# Side-chain replacements in a minibinder against a DUF1871 protein

The target is a DUF1871 domain-containing protein from Bacillales.

Target sequence: MEGSKMLNEKLREVINKWDPLGLGPGAYEVEVVDIIQAVHEIDDLKYLAKRIQFIYEFSFEESIPLPECQKVARRMLLLKETSPYAV

Starting minibinder: GDEEVVRKVMEVLKTGDPEILYEIFKNNDKEVGLFDNPERGRLKALKQIEILKGKESPDEKIDIIVRKLRLLGMDEERAERIRKRLYALRQ

Predicted structure:
């Protein structure tokens, strides 16, 4: 798990801006770490989206609609695909 | 088994110890792997302790813990046995 520090910072920005439960900054620090790890481990859009959904269900008992999880997963996979490790 | 989970949950309710809650979740994370990394798993347990502290009722705390065990893969029949046992003991 020695991915680019810049990629992880971009992923954190995407996740925090997404704010799917409307809770504001700082509310998702644990989830951000789990999602970043998931992006590094999962290349499949469907599986990543479901992992994101589970992360939030576990933390908040809220089932974010899968299409919303797919949209944010698509953005993060694109960032991963276009990021050489030092970008 | 069931009685080990029940005992540990009762201890969490009494002490608020996030390490015990981490152990409960880690040992019962059968399908998702959210607790595979110990550092991240402990952070998640800490967050859940903070959520539990915000609840006034022991029954509500029990319900939250049991629902999270179900999310991690515990089957419904086992979860309901554990819930009923905890309700009996928290008095």
């Amino acid at each position: 798990m020695e991915g680019s520090k810049m990629l992880n910072e971009k992923l954190r920005e995407v996740i925090n801006k997404w704010d799917p439960l409307g809770l504001g900054p700082g509310a998702y620090e644990v989830e951000v770490v789990d999602i970043i790890q998931a992006v590094h481990e999962i290349d499949d859009l469907k599986y990543l989206a479901k992992r994101i959904q589970f992360i939030y269900e576990f933390s908040f008992e809220e089932s974010i609609p899968l299409p919303e999880c797919q949209k944010v997963a698509r953005r993060m996979l694109l960032l991963k695909e276009t990021s050489p490790y030092a970008v | 088994g069931d009685e080990e989970v029940v005992r540990k949950v009762m201890e969490v309710l009494k002490t608020g110890d996030p390490e015990i809650l981490y152990e409960i979740f880690k040992n019962n994370d059968k399908e998702v792997g959210l607790f595979d990394n110990p550092e991240r798993g402990r952070l998640k347990a800490l967050k859940q302790i903070e959520i539990l502290k915000g609840k006034e009722s022991p029954d509500e705390k029990i319900d939250i813990i049991v629902r999270k065990l179900r999310l991690l893969g515990m089957d419904e029949e086992r979860a309901e046995r554990i819930r009923k046992r905890l309700y009996a003991l928290r008095q």

All structures and binding effects described here are computed predictions, and none has been measured.

## 1. Lys47 to His

The first mutant changes binder Lys47, on helix 3, to His. The lysine forms a salt bridge with target Glu31, hydrogen-bonds to the Ala27 backbone and lies against Val30 and Phe60.

The replacement is predicted to weaken binding, so the starting design remains the parent. Histidine keeps only the Val30 contact, probably because it is too short and too seldom charged to pair with Glu31.

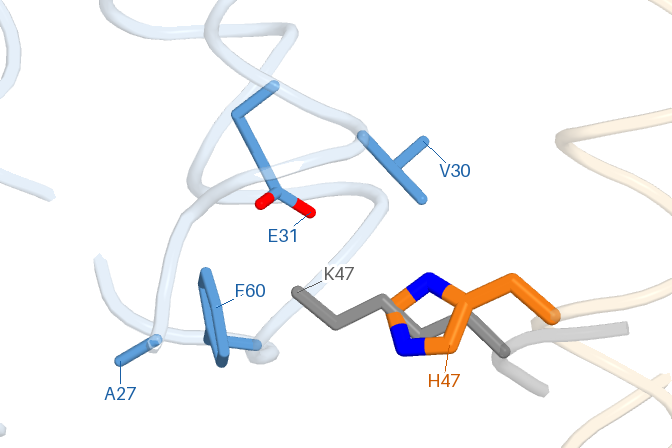
Binder Lys47 to His, with the old side chain in gray, the new one in orange and target Ala27, Val30, Glu31 and Phe60 in blue. Throughout, dashed lines are the polar contacts of just the one model drawn; some don't hold up in repeat predictions, and the text doesn't count them.

## 2. Leu34 to Phe

Leu34, in a binder loop, rests against target Phe58 and here becomes Phe.

The result is a predicted gain, and this mutant becomes the parent. The ring keeps Phe58 and also reaches target Asp34, Phe54 and Ile55, suggesting that it covers this largely hydrophobic surface more fully. Elsewhere, binder Arg40 gains a hydrogen bond to the target's Val30 backbone, while binder Lys44 loses some packing.

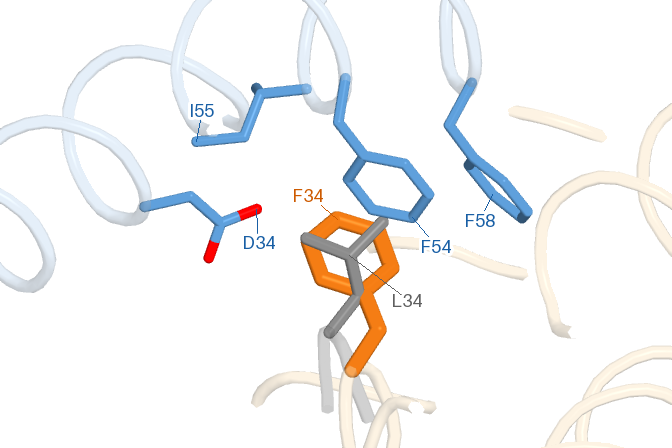
Binder Leu34 to Phe, with target Asp34, Phe54, Ile55 and Phe58.

## 3. Ile51 to Lys

On binder helix 3, Ile51 only grazes target Ser59. This mutant puts Lys there.

The change is predicted to strengthen binding and is carried forward. Lys51 hydrogen-bonds to the Ser59 backbone and forms a salt bridge with target Glu61, while binder Arg67 moves its own salt bridge from Glu61 to target Glu57. A long, positive side chain seems to suit this acidic edge, where isoleucine has little to offer.

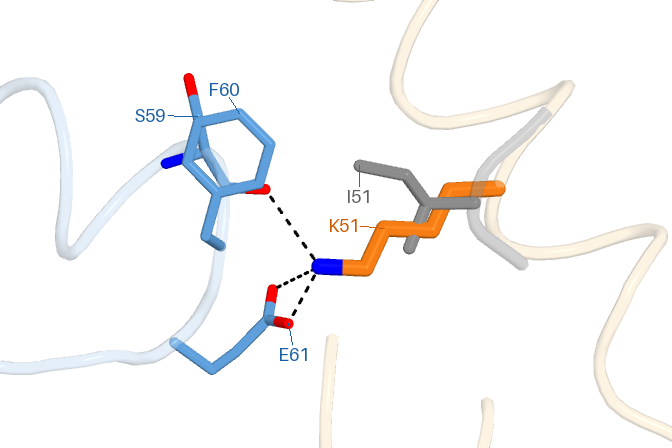
Binder Ile51 to Lys, beside target Ser59, Phe60 and Glu61.

## 4. Leu71 to Ile

Binder Leu71, on helix 4, sits against target Phe54, Glu57 and Phe58. It is exchanged for its isomer, Ile.

This is predicted to diminish binding, and leucine stays. Isoleucine touches the same residues, although binder Arg67 loses its salt bridge to Glu57. Branching next to the backbone may fit less comfortably in this helix, but the contacts do not settle the cause.

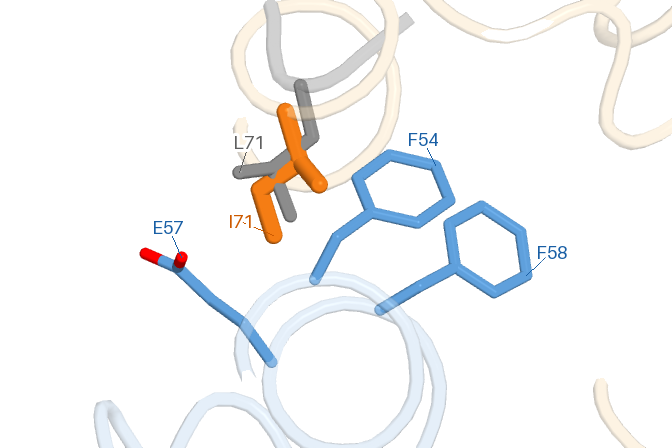
Binder Leu71 to Ile, with target Phe54, Glu57 and Phe58.

## 5. Ile49 to Tyr and Leu71 to Arg

Two binder replacements come together: Ile49 to Tyr, at a helix 3 position without lasting target contact, and Leu71 to Arg, facing target Phe54, Glu57 and Phe58.

The pair brings a large predicted loss and is dropped. Tyr49 makes no steady contact either. Arg71 gives up Phe54, hydrogen-bonds to the Glu57 backbone and pairs with target Glu61. Binder Lys51 loses its salt bridge, and binder Arg67 switches from Glu57 to Glu61. Crowding another positive charge beside a hydrophobic patch is a plausible cause, though neither replacement is tested alone.

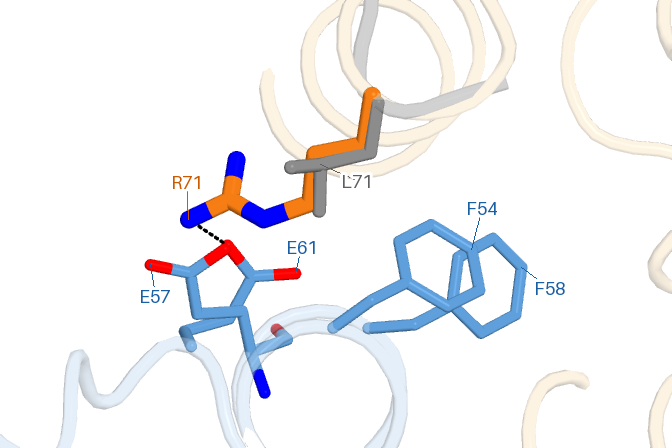
Binder Leu71 to Arg, with target Phe54, Glu57, Phe58 and Glu61.

## 6. Phe25 to Ala

Phe25, on binder helix 2, touches target Phe58 and is replaced by Ala.

Binding is predicted to weaken, so the parent keeps Phe25. Alanine has no stable contact with the target, and removing the ring probably leaves a gap in the hydrophobic lining around Phe58.

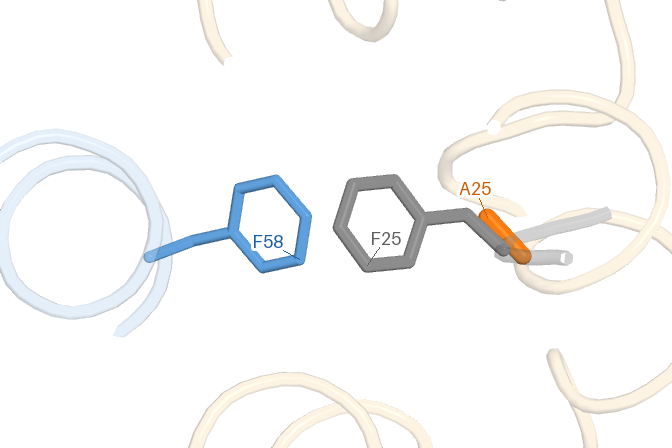
Binder Phe25 to Ala, next to target Phe58.

## 7. Lys47 to Arg

Binder Lys47 now becomes Arg. In the current parent, the lysine contacts target Val30 and forms a salt bridge with Glu31.

Predicted binding is essentially unchanged, and lysine is retained. Arginine preserves both interactions. Taken with the histidine mutant, this suggests that the position needs reach and positive charge, which either lysine or arginine supplies.

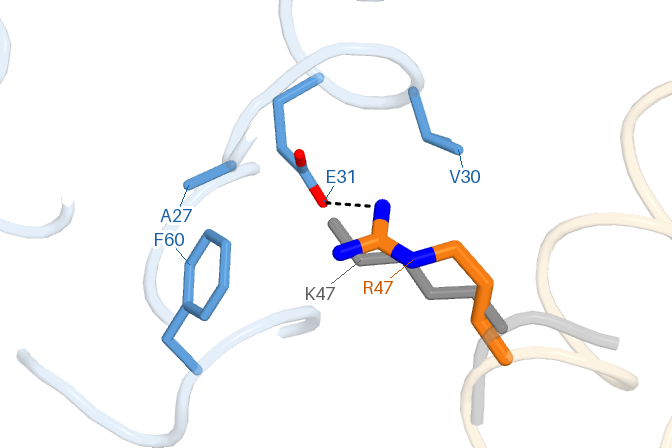
Binder Lys47 to Arg, with target Ala27, Val30, Glu31 and Phe60.

## 8. Arg67 to Asn

Arg67, on binder helix 4, forms a salt bridge with target Glu57, lies against Glu61 and hydrogen-bonds to that residue's backbone. This mutant substitutes Asn.

There is neither a predicted gain nor a loss, and the parent stands. Asn67 has no persistent target contact, while binder Leu43 picks up target Val30. The arginine's interactions may be worth little overall, as is common for charged pairs that compete with water.

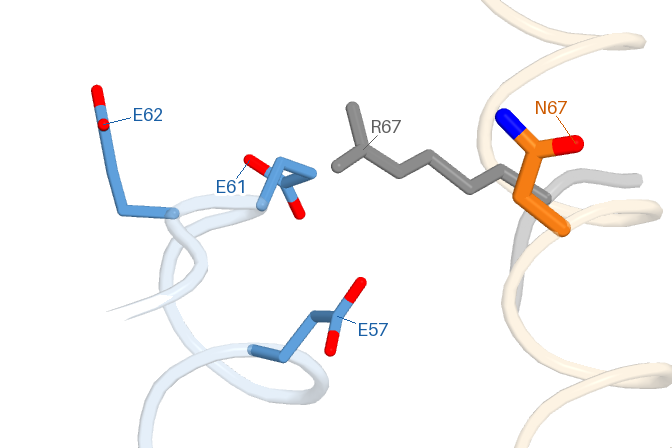
Binder Arg67 to Asn, with target Glu57, Glu61 and Glu62.

## 9. Arg40 to Asn and Leu71 to Phe

This mutant combines Arg40 to Asn, on binder helix 3, with Leu71 to Phe. The arginine hydrogen-bonds to the target's Val30 backbone, touches Val33 and pairs with Asp34; the leucine meets target Phe54, Glu57 and Phe58.

Together they are predicted to diminish binding, and neither is kept. Asn40 retains the arginine's partners, with a hydrogen bond to Asp34 in place of the salt bridge. Phe71 loses Phe54, and binder Lys51 and Arg67 lose their salt bridges. A rigid ring may fit poorly at position 71, but the two effects cannot be separated.

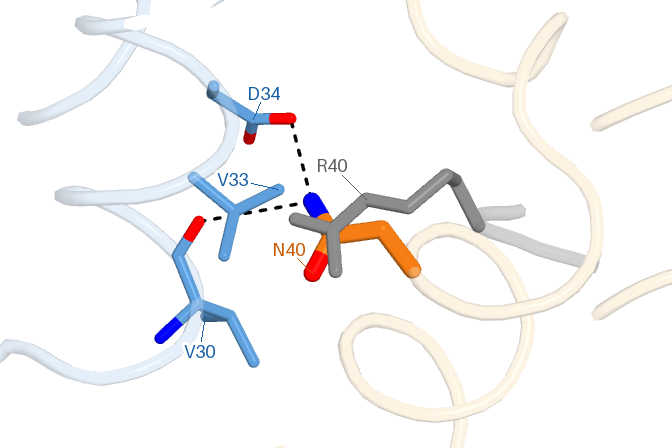
Binder Arg40 to Asn, with target Val30, Val33 and Asp34.

## 10. Leu71 to Asn

Here the only replacement is binder Leu71 to Asn, at the contact with target Phe54, Glu57 and Phe58.

A predicted loss follows, leaving the parent as it is. Asparagine reaches only Phe54. Its short, polar side chain is presumably a poor cover for the aromatic surface that leucine spans.

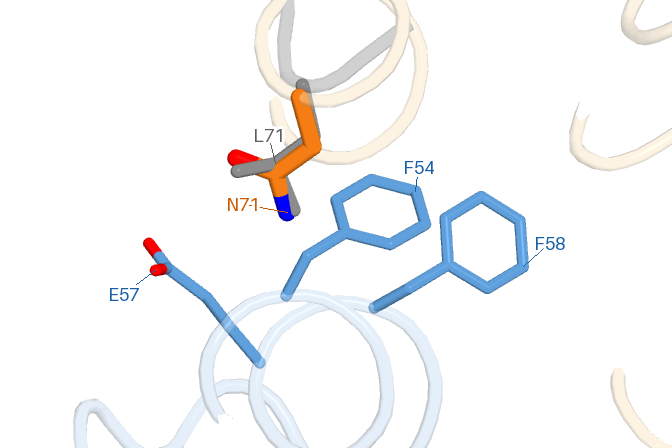
Binder Leu71 to Asn, with target Phe54, Glu57 and Phe58.

## 11. Arg40 to His

Binder Arg40, which engages the target's Val30 backbone, Val33 and Asp34, is changed to His.

This replacement is predicted to boost binding and joins the parent. Histidine keeps the backbone hydrogen bond and the Val33 contact, hydrogen-bonds to Asp34 and adds packing against Val30. Binder Leu43 and Lys44 also settle against Val30, and Lys44 against Asp34. The compact ring may let helix 3 fit more snugly, outweighing the lost salt bridge.

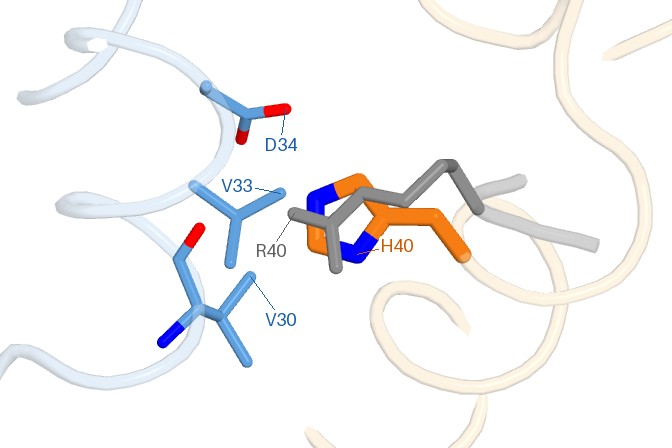
Binder Arg40 to His, with target Val30, Val33 and Asp34.

## 12. Leu71 to Met

Met takes the place of binder Leu71, which still lies against target Phe54, Glu57 and Phe58.

The predicted effect is neutral, so the parent keeps leucine. Methionine holds the same partners, while binder Lys47 gains target Phe60 and binder Leu43 loses target Val30. A flexible hydrophobic chain apparently reproduces leucine's fit in a way that isoleucine and asparagine do not.

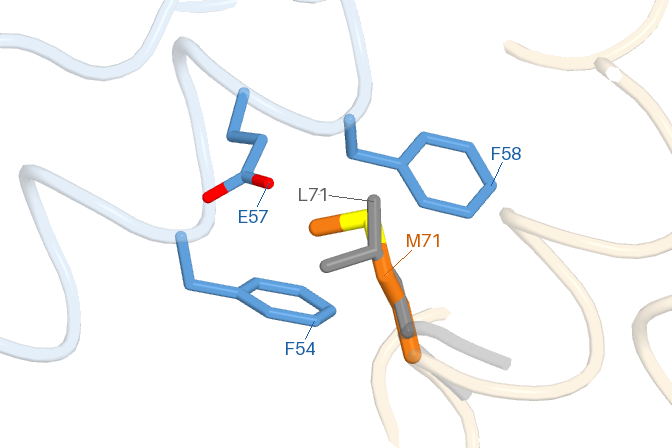
Binder Leu71 to Met, with target Phe54, Glu57 and Phe58.

## 13. Leu43 to Ala

Leu43, on binder helix 3, leans on target Val30 and is shortened to Ala.

Binding is predicted to stay about level, and the replacement is not adopted. Alanine only brushes Val30, but binder His40 and Lys47 add packing with target Asp34 and Phe60, respectively. Either the leucine contact is peripheral or these neighbors make up for it.

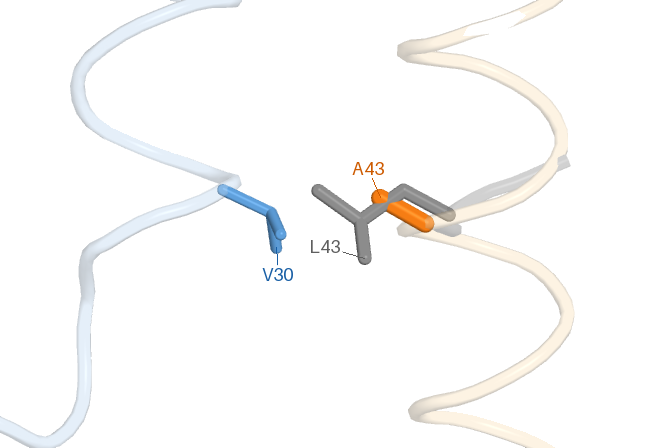
Binder Leu43 to Ala, near target Val30.

## 14. Phe34 to Leu

Binder Phe34, which touches target Asp34, Phe54, Ile55 and Phe58, is returned to the original Leu.

The reversal is predicted to weaken binding, and Phe34 stays. Leucine holds Phe54 and Phe58 but misses Asp34 and Ile55, supporting the idea that the ring's broader coverage still matters in this parent.

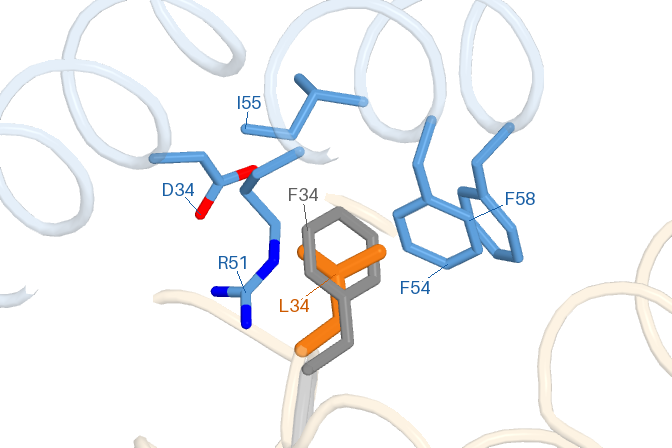
Binder Phe34 to Leu, with target Asp34, Arg51, Phe54, Ile55 and Phe58.

## 15. Glu23 to Gln

Glu23, on binder helix 2, has no sustained contact with the target. It becomes Gln.

Predicted binding is about the same, and the parent is retained. Glutamine does not engage the target either, so the charge here probably matters little to the interface.

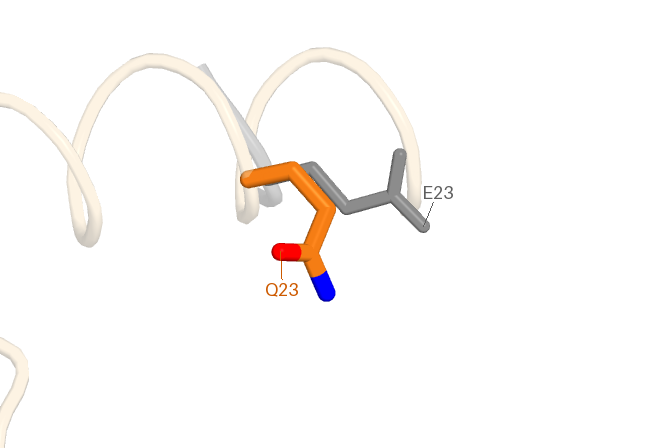
Binder Glu23 to Gln, with no target residue near enough to be drawn.

## 16. Val32 to Phe and Leu71 to Met

Val32 to Phe, in the binder loop, is paired with Leu71 to Met. The valine touches target Phe54, and the leucine touches Phe54, Glu57 and Phe58.

The combination is predicted to strengthen binding, and both replacements are kept. Phe32 lies against target Arg51 as well as Phe54, binder Glu31 also reaches Phe54, and Met71 preserves the leucine's contacts. Because Met71 alone is neutral in the same parent, the gain probably comes from the larger surface of Phe32, although the two could cooperate.

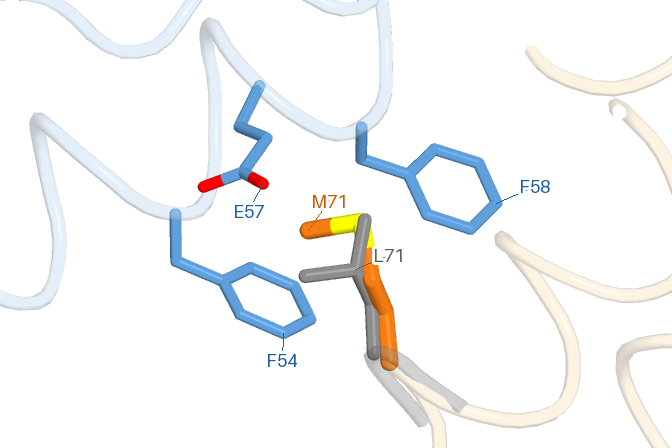
Binder Leu71 to Met in the double mutant, with target Phe54, Glu57 and Phe58.

## The resulting design

The best design overall is mutant 16, which carries Val32 to Phe, Leu34 to Phe, Arg40 to His, Ile51 to Lys and Leu71 to Met. It shows a large predicted gain over the start, and its interface is modelled with confidence.

Final sequence: GDEEVVRKVMEVLKTGDPEILYEIFKNNDKEFGFFDNPEHGRLKALKQIEKLKGKESPDEKIDIIVRKLRMLGMDEERAERIRKRLYALRQ

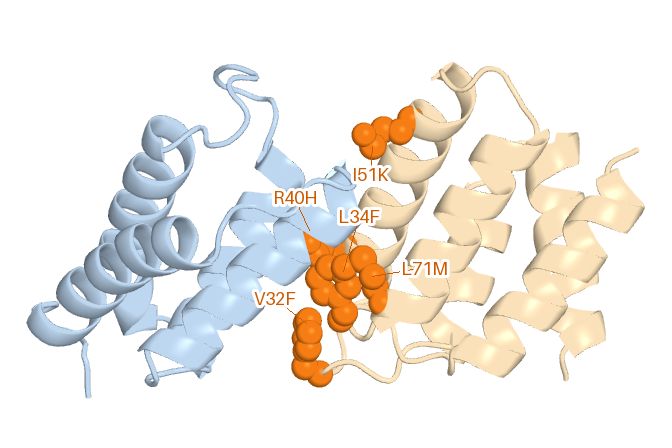
The whole final complex, with the target in pale blue, the binder in pale orange and side chains that differ from the start as orange spheres.

## What this target wants from a binder

The predictions favor broad hydrophobic coverage of target Phe54 and Phe58. Binder Phe25, Phe34, Phe35, Met71 and Leu72 gather around Phe58, with Lys68 bonding to its backbone, while Phe32, Phe34 and Met71 cover Phe54. Aromatic rings are preferred at binder positions 25 and 34, and probably at 32. Position 71 does best with leucine or methionine.

Around this core, the predictions favor polar partners for the target's acidic residues: lysine or arginine at binder position 47 for Glu31, lysine at 51 for Glu61, and histidine at 40 for Asp34 and the Val30 backbone. Binder positions 23, 43 and 67 tolerate the replacements tried.

The changes to avoid, by these predictions, are shrinking the rings at binder positions 25 and 34, losing the long positive side chain at 47, and placing isoleucine or asparagine at 71. Arginine and phenylalanine at 71 are also suspect, though each appears only alongside another replacement.